A methionine on one helix of the target lies at the heart of this site, with tyrosines and leucines around it and charged residues nearby. The target is a MurT ligase domain-containing protein from Frisingicoccus sp., and the binder is a nanobody, numbered sequentially along its chain.

Target: MKNPLKNLFGKKEKISEQWPSEEKVDREVIGQWNIVTFYSMEKDPKRSEAVLKMIAEETEDCTVILMDYNQREQIQGSENVGFIYDAEYEYLCRSHIKQVITVGKRCYDYKMRCLLADVPEEQIDTAFQISDAAELVKLSEVKNICFVISPSTRFEVEQIRTKLTVRMKKGAVE

Starting nanobody: QVQLQESGGGLVQAGGSLRLSCAASGNIELFPGSGWYRQAPGKEREFVAAISSRGITVYADSVKGRFTISRDNAKNTVYLQMNSLKPEDTAVYYCASYFYEYWGQGTQVTVSS

Predicted complex (target, then binder):
Amino acid sequence: MKNPLKNLFGKKEKISEQWPSEEKVDREVIGQWNIVTFYSMEKDPKRSEAVLKMIAEETEDCTVILMDYNQREQIQGSENVGFIYDAEYEYLCRSHIKQVITVGKRCYDYKMRCLLADVPEEQIDTAFQISDAAELVKLSEVKNICFVISPSTRFEVEQIRTKLTVRMKKGAVE
Amino acid sequence: QVQLQESGGGLVQAGGSLRLSCAASGNIELFPGSGWYRQAPGKEREFVAAISSRGITVYADSVKGRFTISRDNAKNTVYLQMNSLKPEDTAVYYCASYFYEYWGQGTQVTVSS
Repeated sequence: MKNPLKNLFGKKEKISEQWPSEEKVDREVIGQWNIVTFYSMEKDPKRSEAVLKMIAEETEDCTVILMDYNQREQIQGSENVGFIYDAEYEYLCRSHIKQVITVGKRCYDYKMRCLLADVPEEQIDTAFQISDAAELVKLSEVKNICFVISPSTRFEVEQIRTKLTVRMKKGAVE
Repeated sequence: QVQLQESGGGLVQAGGSLRLSCAASGNIELFPGSGWYRQAPGKEREFVAAISSRGITVYADSVKGRFTISRDNAKNTVYLQMNSLKPEDTAVYYCASYFYEYWGQGTQVTVSS
């Protein structure tokens, strides 16, 4: 049964209860790489900071993909972006963090925040379009690809992860 | 609290230039950064450019090389110099102060072909 939770007669698991109330990390090995998923939360700078601190404590060379914004929020004059500036992105200034990719509706705000944290500009890549993000990953330079995600970006992250997995499987086949 | 007031919008032919200004009324400082967003009819408001108190600038790819953001701290004013304007730049442009969540009421920029 490929998806037993969706095939249960008349009942569904409460999928929303699977989002961690605290920081969580999942790891998936694909070839020589790890896809490492850090479960953050939109508009929660303390949780974003805790995830960034966990990434700073990793030892493997990595790319960090920032996507813990609110995908469903309308960007209309009243949106508060202060949460990006309330978290300590200086945790991204570590020698093992070889690349930071800022993606989606907040990608330019993330870029400004990373520059303010003194992340070198040559290490920052930016993709406004979700479809462009997977090709930016410098697979030859890192072992870990770290996604920082929120509940509302899960679908968009899966699109990126799927394209990236294709690249990784091709790269693992000599 | 005070308001941000945009000015300098208008109608311009493609290839032309405009300079937008964003002034804070009262004694509010534009710290730690200020930026411009724009909204075309039927579209979401999108990032255009931002400048920090340290002078760090970020531009959306669609405007990089054509727009220049700057600030004058003595006047509490942020400027957006818009060169090589295209019809696609037609929008209401909003100035914002990040940490105080203040937005202006917008200034219309219309670029005719």

Every structure and outcome here comes from a computer model, and nothing has been measured in a lab. Each variant is compared with the baseline, the best design so far.

## Variant 1: Arg54→Phe

Arg54, in the binder's CDR2 loop, forms a salt bridge with target Asp118 and a hydrogen bond to the backbone of target Leu116. What happens with phenylalanine here?

Prediction: A large loss, with no reliable placement of the binder. An aromatic ring probably suits this polar spot poorly.

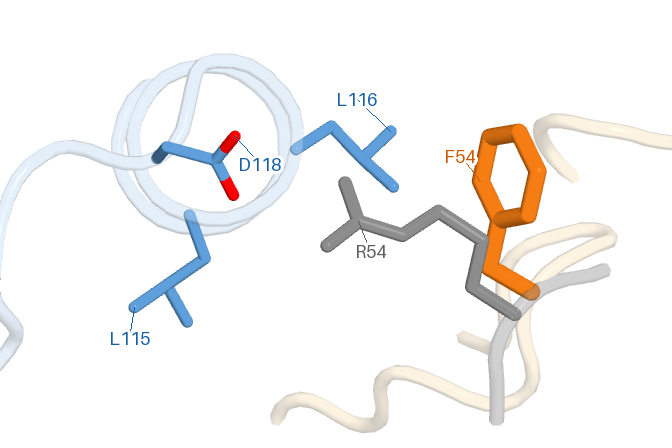
Arg54→Phe, with the old side chain gray, the new one orange, and target Leu115, Leu116 and Asp118 blue. Each close-up shows one of several predicted models, with close polar atoms joined by dashes; the discussion ignores those that don't recur across predictions.

## Variant 2: Ser52→Phe

Ser52 of CDR2 rests against target Leu116. How does phenylalanine fare beside that leucine?

Prediction: The variant is expected to be a much weaker binder. Its pose is uncertain, so contacts cannot explain why.

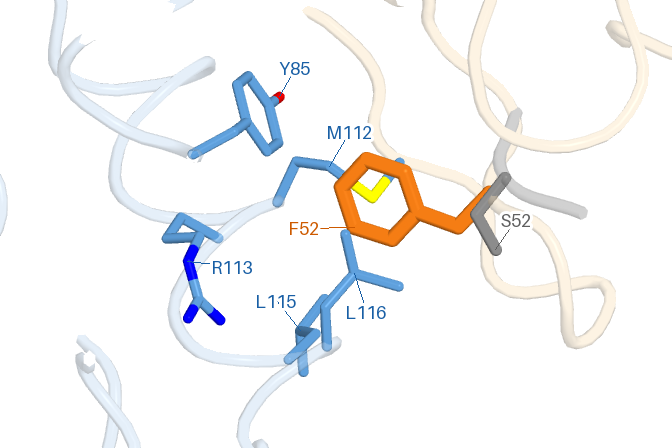
Ser52→Phe overlaid on the baseline pose, near target Tyr85, Met112 and Leu116.

## Variant 3: Ala50→Pro

Ala50 of CDR2 only grazes target Met112. What does proline do here?

Prediction: Binding is far less likely, by the model, which settles on no clear complex. Proline lacks a backbone amide hydrogen and may disturb the strand leading into the loop.

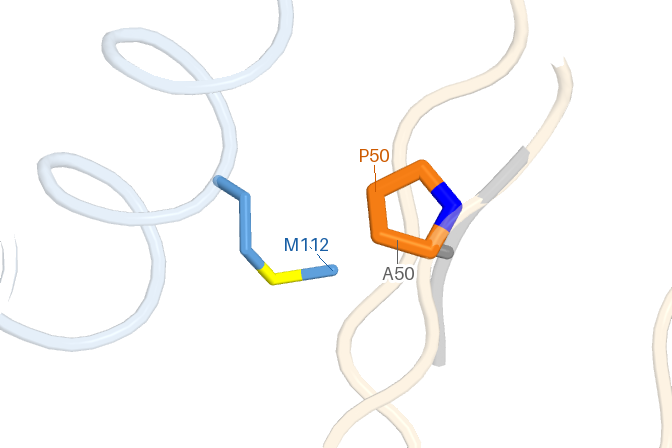
Ala50→Pro overlaid on the baseline pose, beside target Met112.

## Variant 4: Val58→Leu

Val58 of CDR2 nestles against target Tyr108, Lys111 and Met112. How does the longer leucine compare?

Prediction: A large loss, leaving the docking in doubt. The space may be closely fitted to valine.

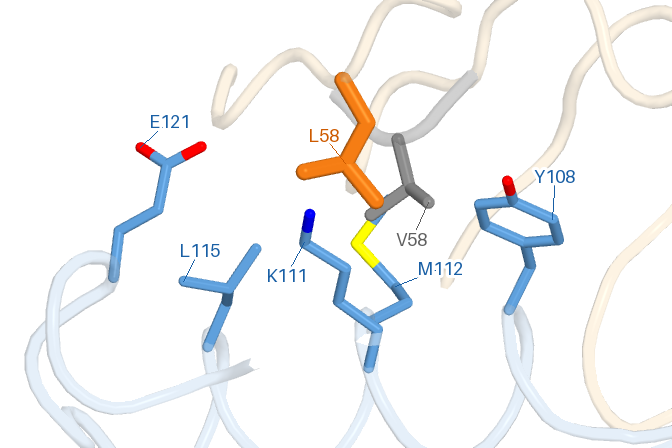
Val58→Leu among target Tyr108, Lys111, Met112 and Leu115.

## Variant 5: Val58→Ile

Isoleucine branches near the backbone, as valine does. What follows when it faces the same target residues?

Prediction: The mutation is predicted to impair binding, again without a dependable pose. The loss is smaller than with leucine, suggesting that branching helps but the extra carbon is still unwelcome.

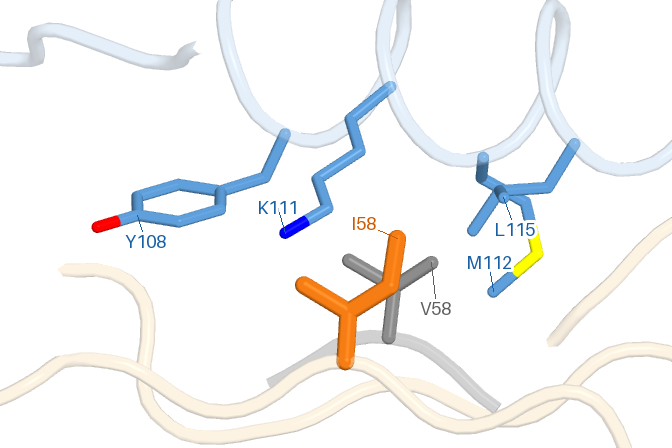
Val58→Ile among target Tyr108, Lys111, Met112 and Leu115.

## Variant 6: Arg54→Trp

Tryptophan is aromatic but can donate a hydrogen bond. What if it replaces the arginine that reaches target Leu116 and Asp118?

Prediction: A much weaker binder is expected, and no convincing complex emerges. Together with phenylalanine, this hints that rigid rings fit badly here.

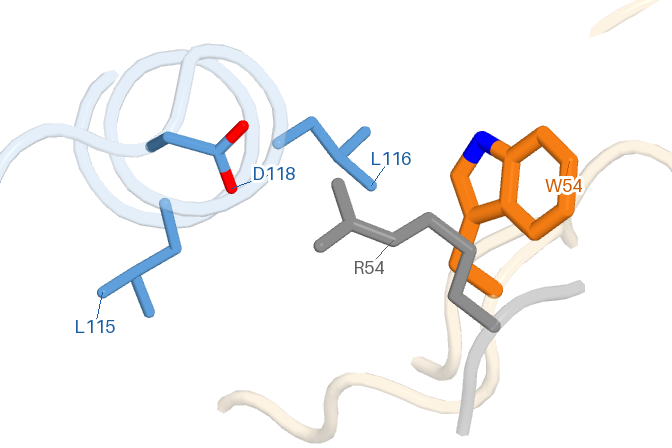
Arg54→Trp overlaid on the baseline pose, near target Leu115, Leu116 and Asp118.

## Variant 7: Ala50→Gly

Glycine removes the methyl group of binder Ala50, a residue that brushes target Met112. Does that matter?

Prediction: Little changes, so the baseline keeps alanine. Glycine makes a similar glancing contact, suggesting that the methyl contributes little.

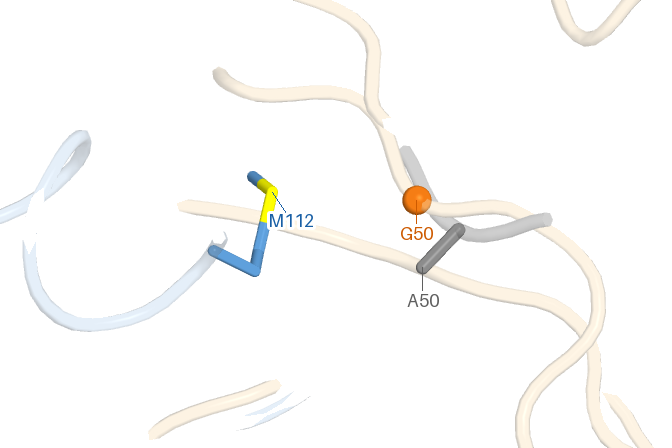
Ala50→Gly beside target Met112.

## Variant 8: Thr57→Ile

Thr57 of CDR2 skims target Met112 and Leu115. What comes of making it hydrophobic?

Prediction: The model finds binding much less likely and cannot place the nanobody with confidence. Threonine's faint contacts do not explain so large an effect.

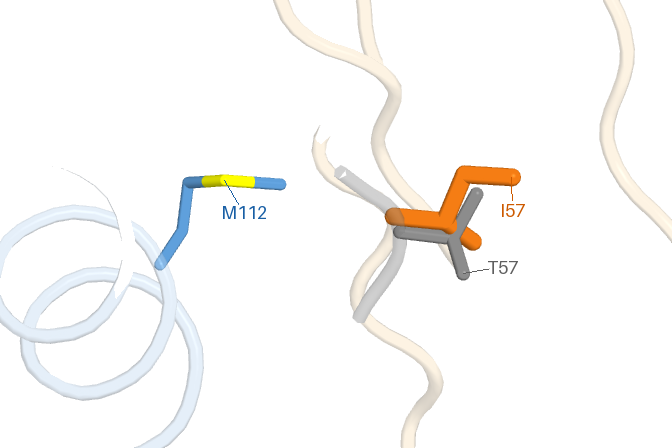
Thr57→Ile overlaid on the baseline pose, beside target Met112.

## Variant 9: Ser52→Trp

Binder Ser52 offers target Leu116 only a small side chain. What happens with the largest one?

Prediction: Binding is about unchanged, and serine stays. Tryptophan lies against target Tyr85 and Leu116, while binder Arg54 loses its hydrogen bond to the Leu116 backbone, so the effects may cancel. Size alone therefore cannot explain the loss with phenylalanine.

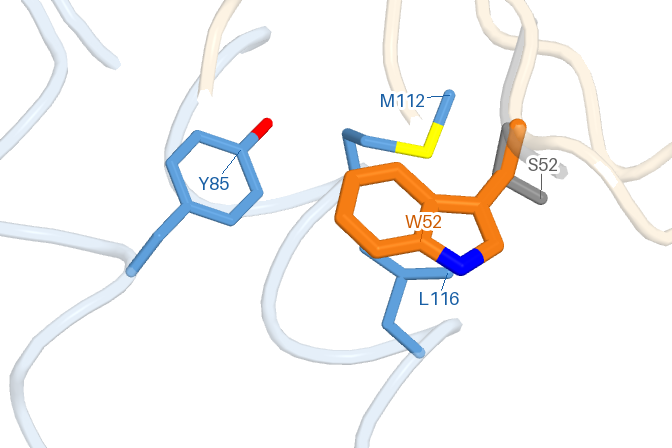
Ser52→Trp near target Tyr85, Met112 and Leu116.

## Variant 10: Ile51→Tyr

Ile51 of CDR2 hardly reaches target Met112. How does tyrosine do?

Prediction: It is predicted to impair binding severely, with no trustworthy pose. This position usually points into a nanobody's core, where tyrosine might distort the loop's support.

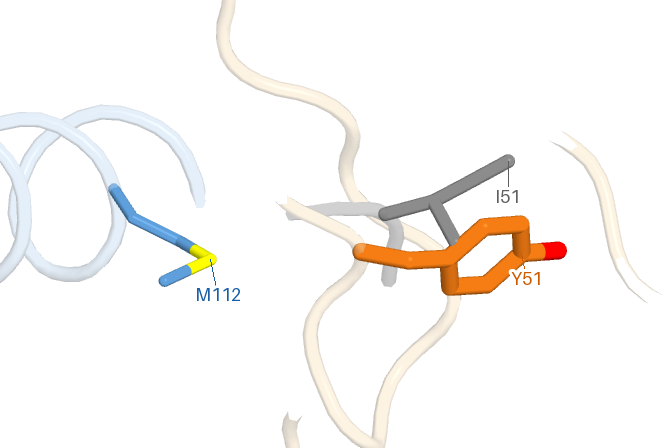
Ile51→Tyr beside target Met112.

## Variant 11: Phe99→Gly

Phe99 of CDR3 makes marginal contact with target Tyr85. What if its side chain is removed?

Prediction: A gain, and this variant becomes the baseline. Gly99 lightly touches target Asn80, Val81, Gly82 and Tyr85. Less bulk or more flexibility may let the loop settle along this stretch.

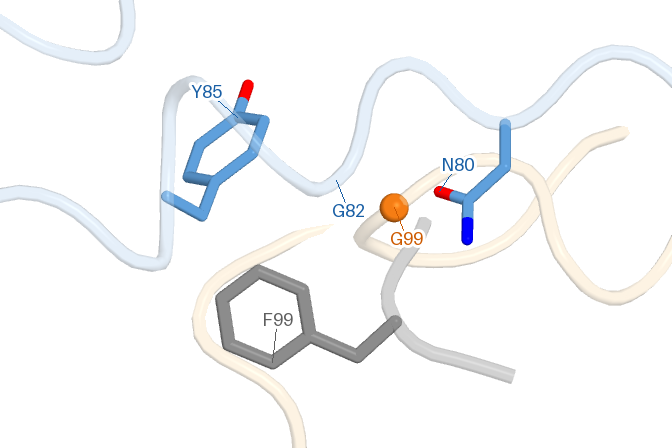
Phe99→Gly near target Asn80, Gly82 and Tyr85.

## Variant 12: Ile56→Leu

Ile56 of CDR2 sits against target Met112, Leu115 and Leu116. Does moving its branch make a difference?

Prediction: The variant is about as likely to bind, by the model, and isoleucine is retained. Leucine keeps close contact only with target Leu115, so the position seems to allow some variation in hydrophobic shape.

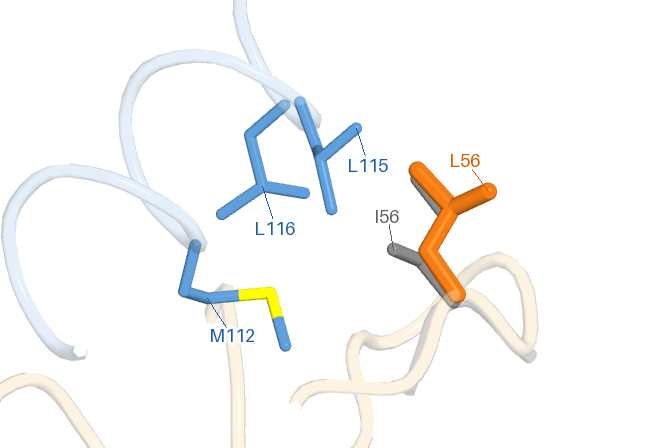
Ile56→Leu near target Met112, Leu115 and Leu116.

## Variant 13: Pro32→Met

Pro32 of CDR1 just reaches target Leu116. What does a flexible methionine bring?

Prediction: A weaker binder is expected. Methionine finds no lasting partner, and the binder loses polar links elsewhere: Tyr37 to target Asp109, Glu44 to target Lys105, and a hydrogen bond from Asp61 to target Tyr108. Proline's stiffness may help set the binder's overall orientation.

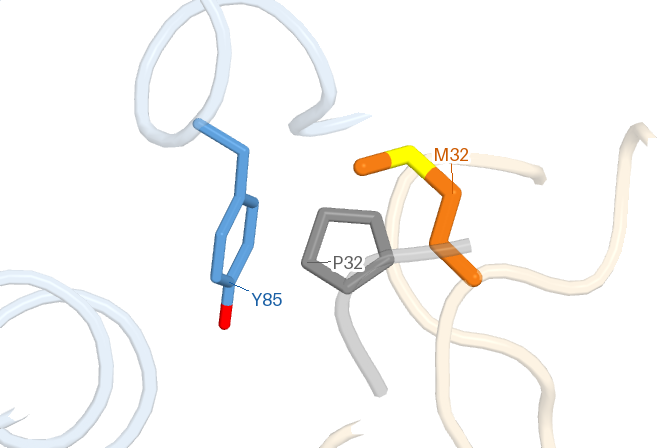
Pro32→Met near target Tyr85, with the old binder overlaid on the new pose.

## Variant 14: Gly33→Ile

Gly33 of CDR1 has no consistent contact with the target. What happens when it acquires a branched side chain?

Prediction: The mutation is predicted to improve binding greatly, and it joins Gly99 in the baseline. Ile33 presses against target Tyr85 and Met112, while binder Tyr98 gives up its packing against Tyr85. Isoleucine probably covers hydrophobic surface that glycine leaves open.

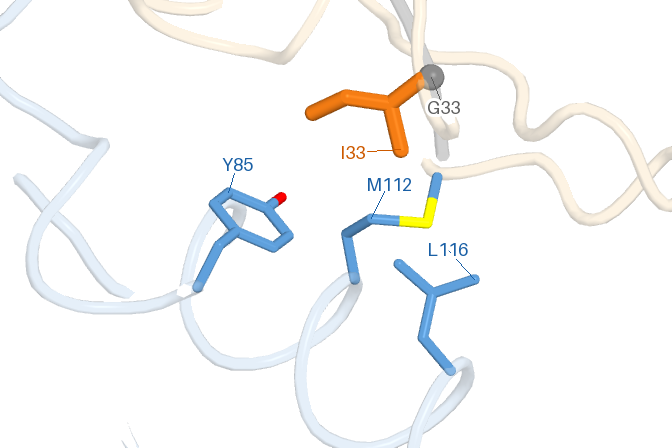
Gly33→Ile near target Tyr85, Met112 and Leu116.

## Variant 15: Ser34→Ala

The binder's neighbouring Ser34 has no regular partner on the target. What does removing its hydroxyl do?

Prediction: No appreciable change, so serine remains. Alanine does not engage the target either, and the position likely faces away.

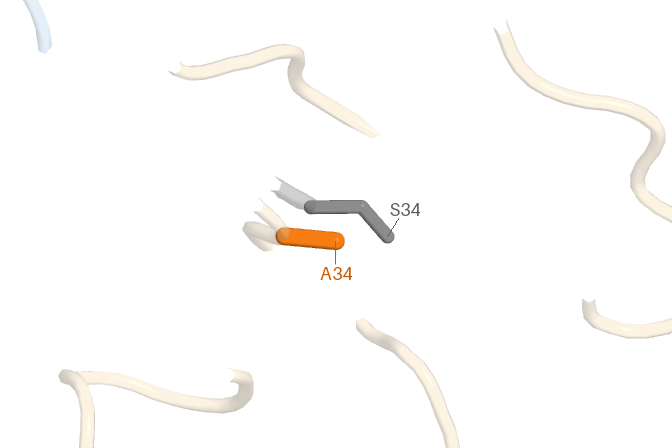
Ser34→Ala, with no target residue close enough to draw.

## Variant 16: Arg54→Lys

In the current baseline, Arg54 still pairs with target Asp118. How does another positive side chain compare?

Prediction: Binding is expected to be similar, and arginine is kept. Lysine holds no stable target contact, so the salt bridge looks dispensable, at least in this baseline. The earlier losses here may owe more to adding a ring than to breaking the bridge.

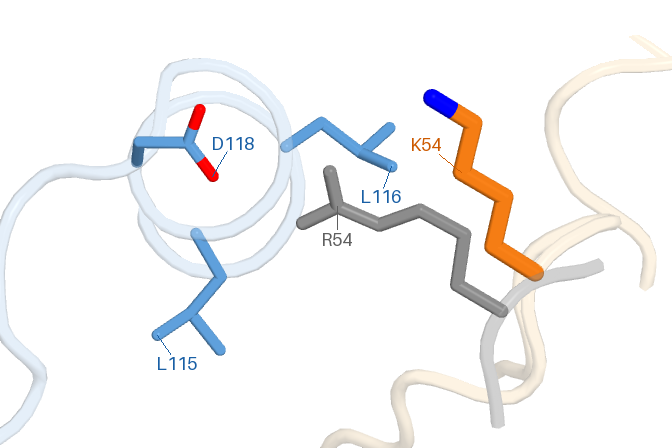
Arg54→Lys near target Leu115, Leu116 and Asp118.

## What the target wants

The best design carries Gly33→Ile/Phe99→Gly. It has a confidently modelled interface and is expected to be a much stronger binder than the start.

Final nanobody: QVQLQESGGGLVQAGGSLRLSCAASGNIELFPISGWYRQAPGKEREFVAAISSRGITVYADSVKGRFTISRDNAKNTVYLQMNSLKPEDTAVYYCASYGYEYWGQGTQVTVSS

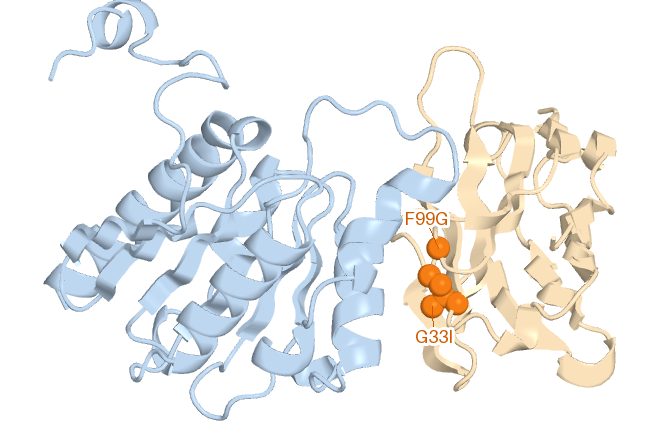
The final complex, with the target pale blue, the binder pale orange and the changes from the start as orange spheres.

The predictions favor well-fitted aliphatic side chains around target Met112. Binder Ile33 spans it and target Tyr85, Ile56 extends the cover to target Leu115 and Leu116, and Val58 reaches target Tyr108 and Lys111. They also favor glycine over phenylalanine at binder position 99, proline at 32, a small residue at 50, and a flexible, positive one at 54.

The framework supplies further modelled contacts, though no variant tests them. Binder Phe47, Ala60 and Asp61 gather around target Tyr108, Tyr37 hydrogen-bonds to target Asp109, and Glu44 pairs with target Lys105.

The changes to avoid, by the model, are methionine at 32 and several in CDR2: proline at 50, tyrosine at 51, phenylalanine at 52, aromatic rings at 54, isoleucine at 57, and larger replacements for valine at 58. Added hydrophobic bulk is favored at position 33, where the interface appears to have room for it.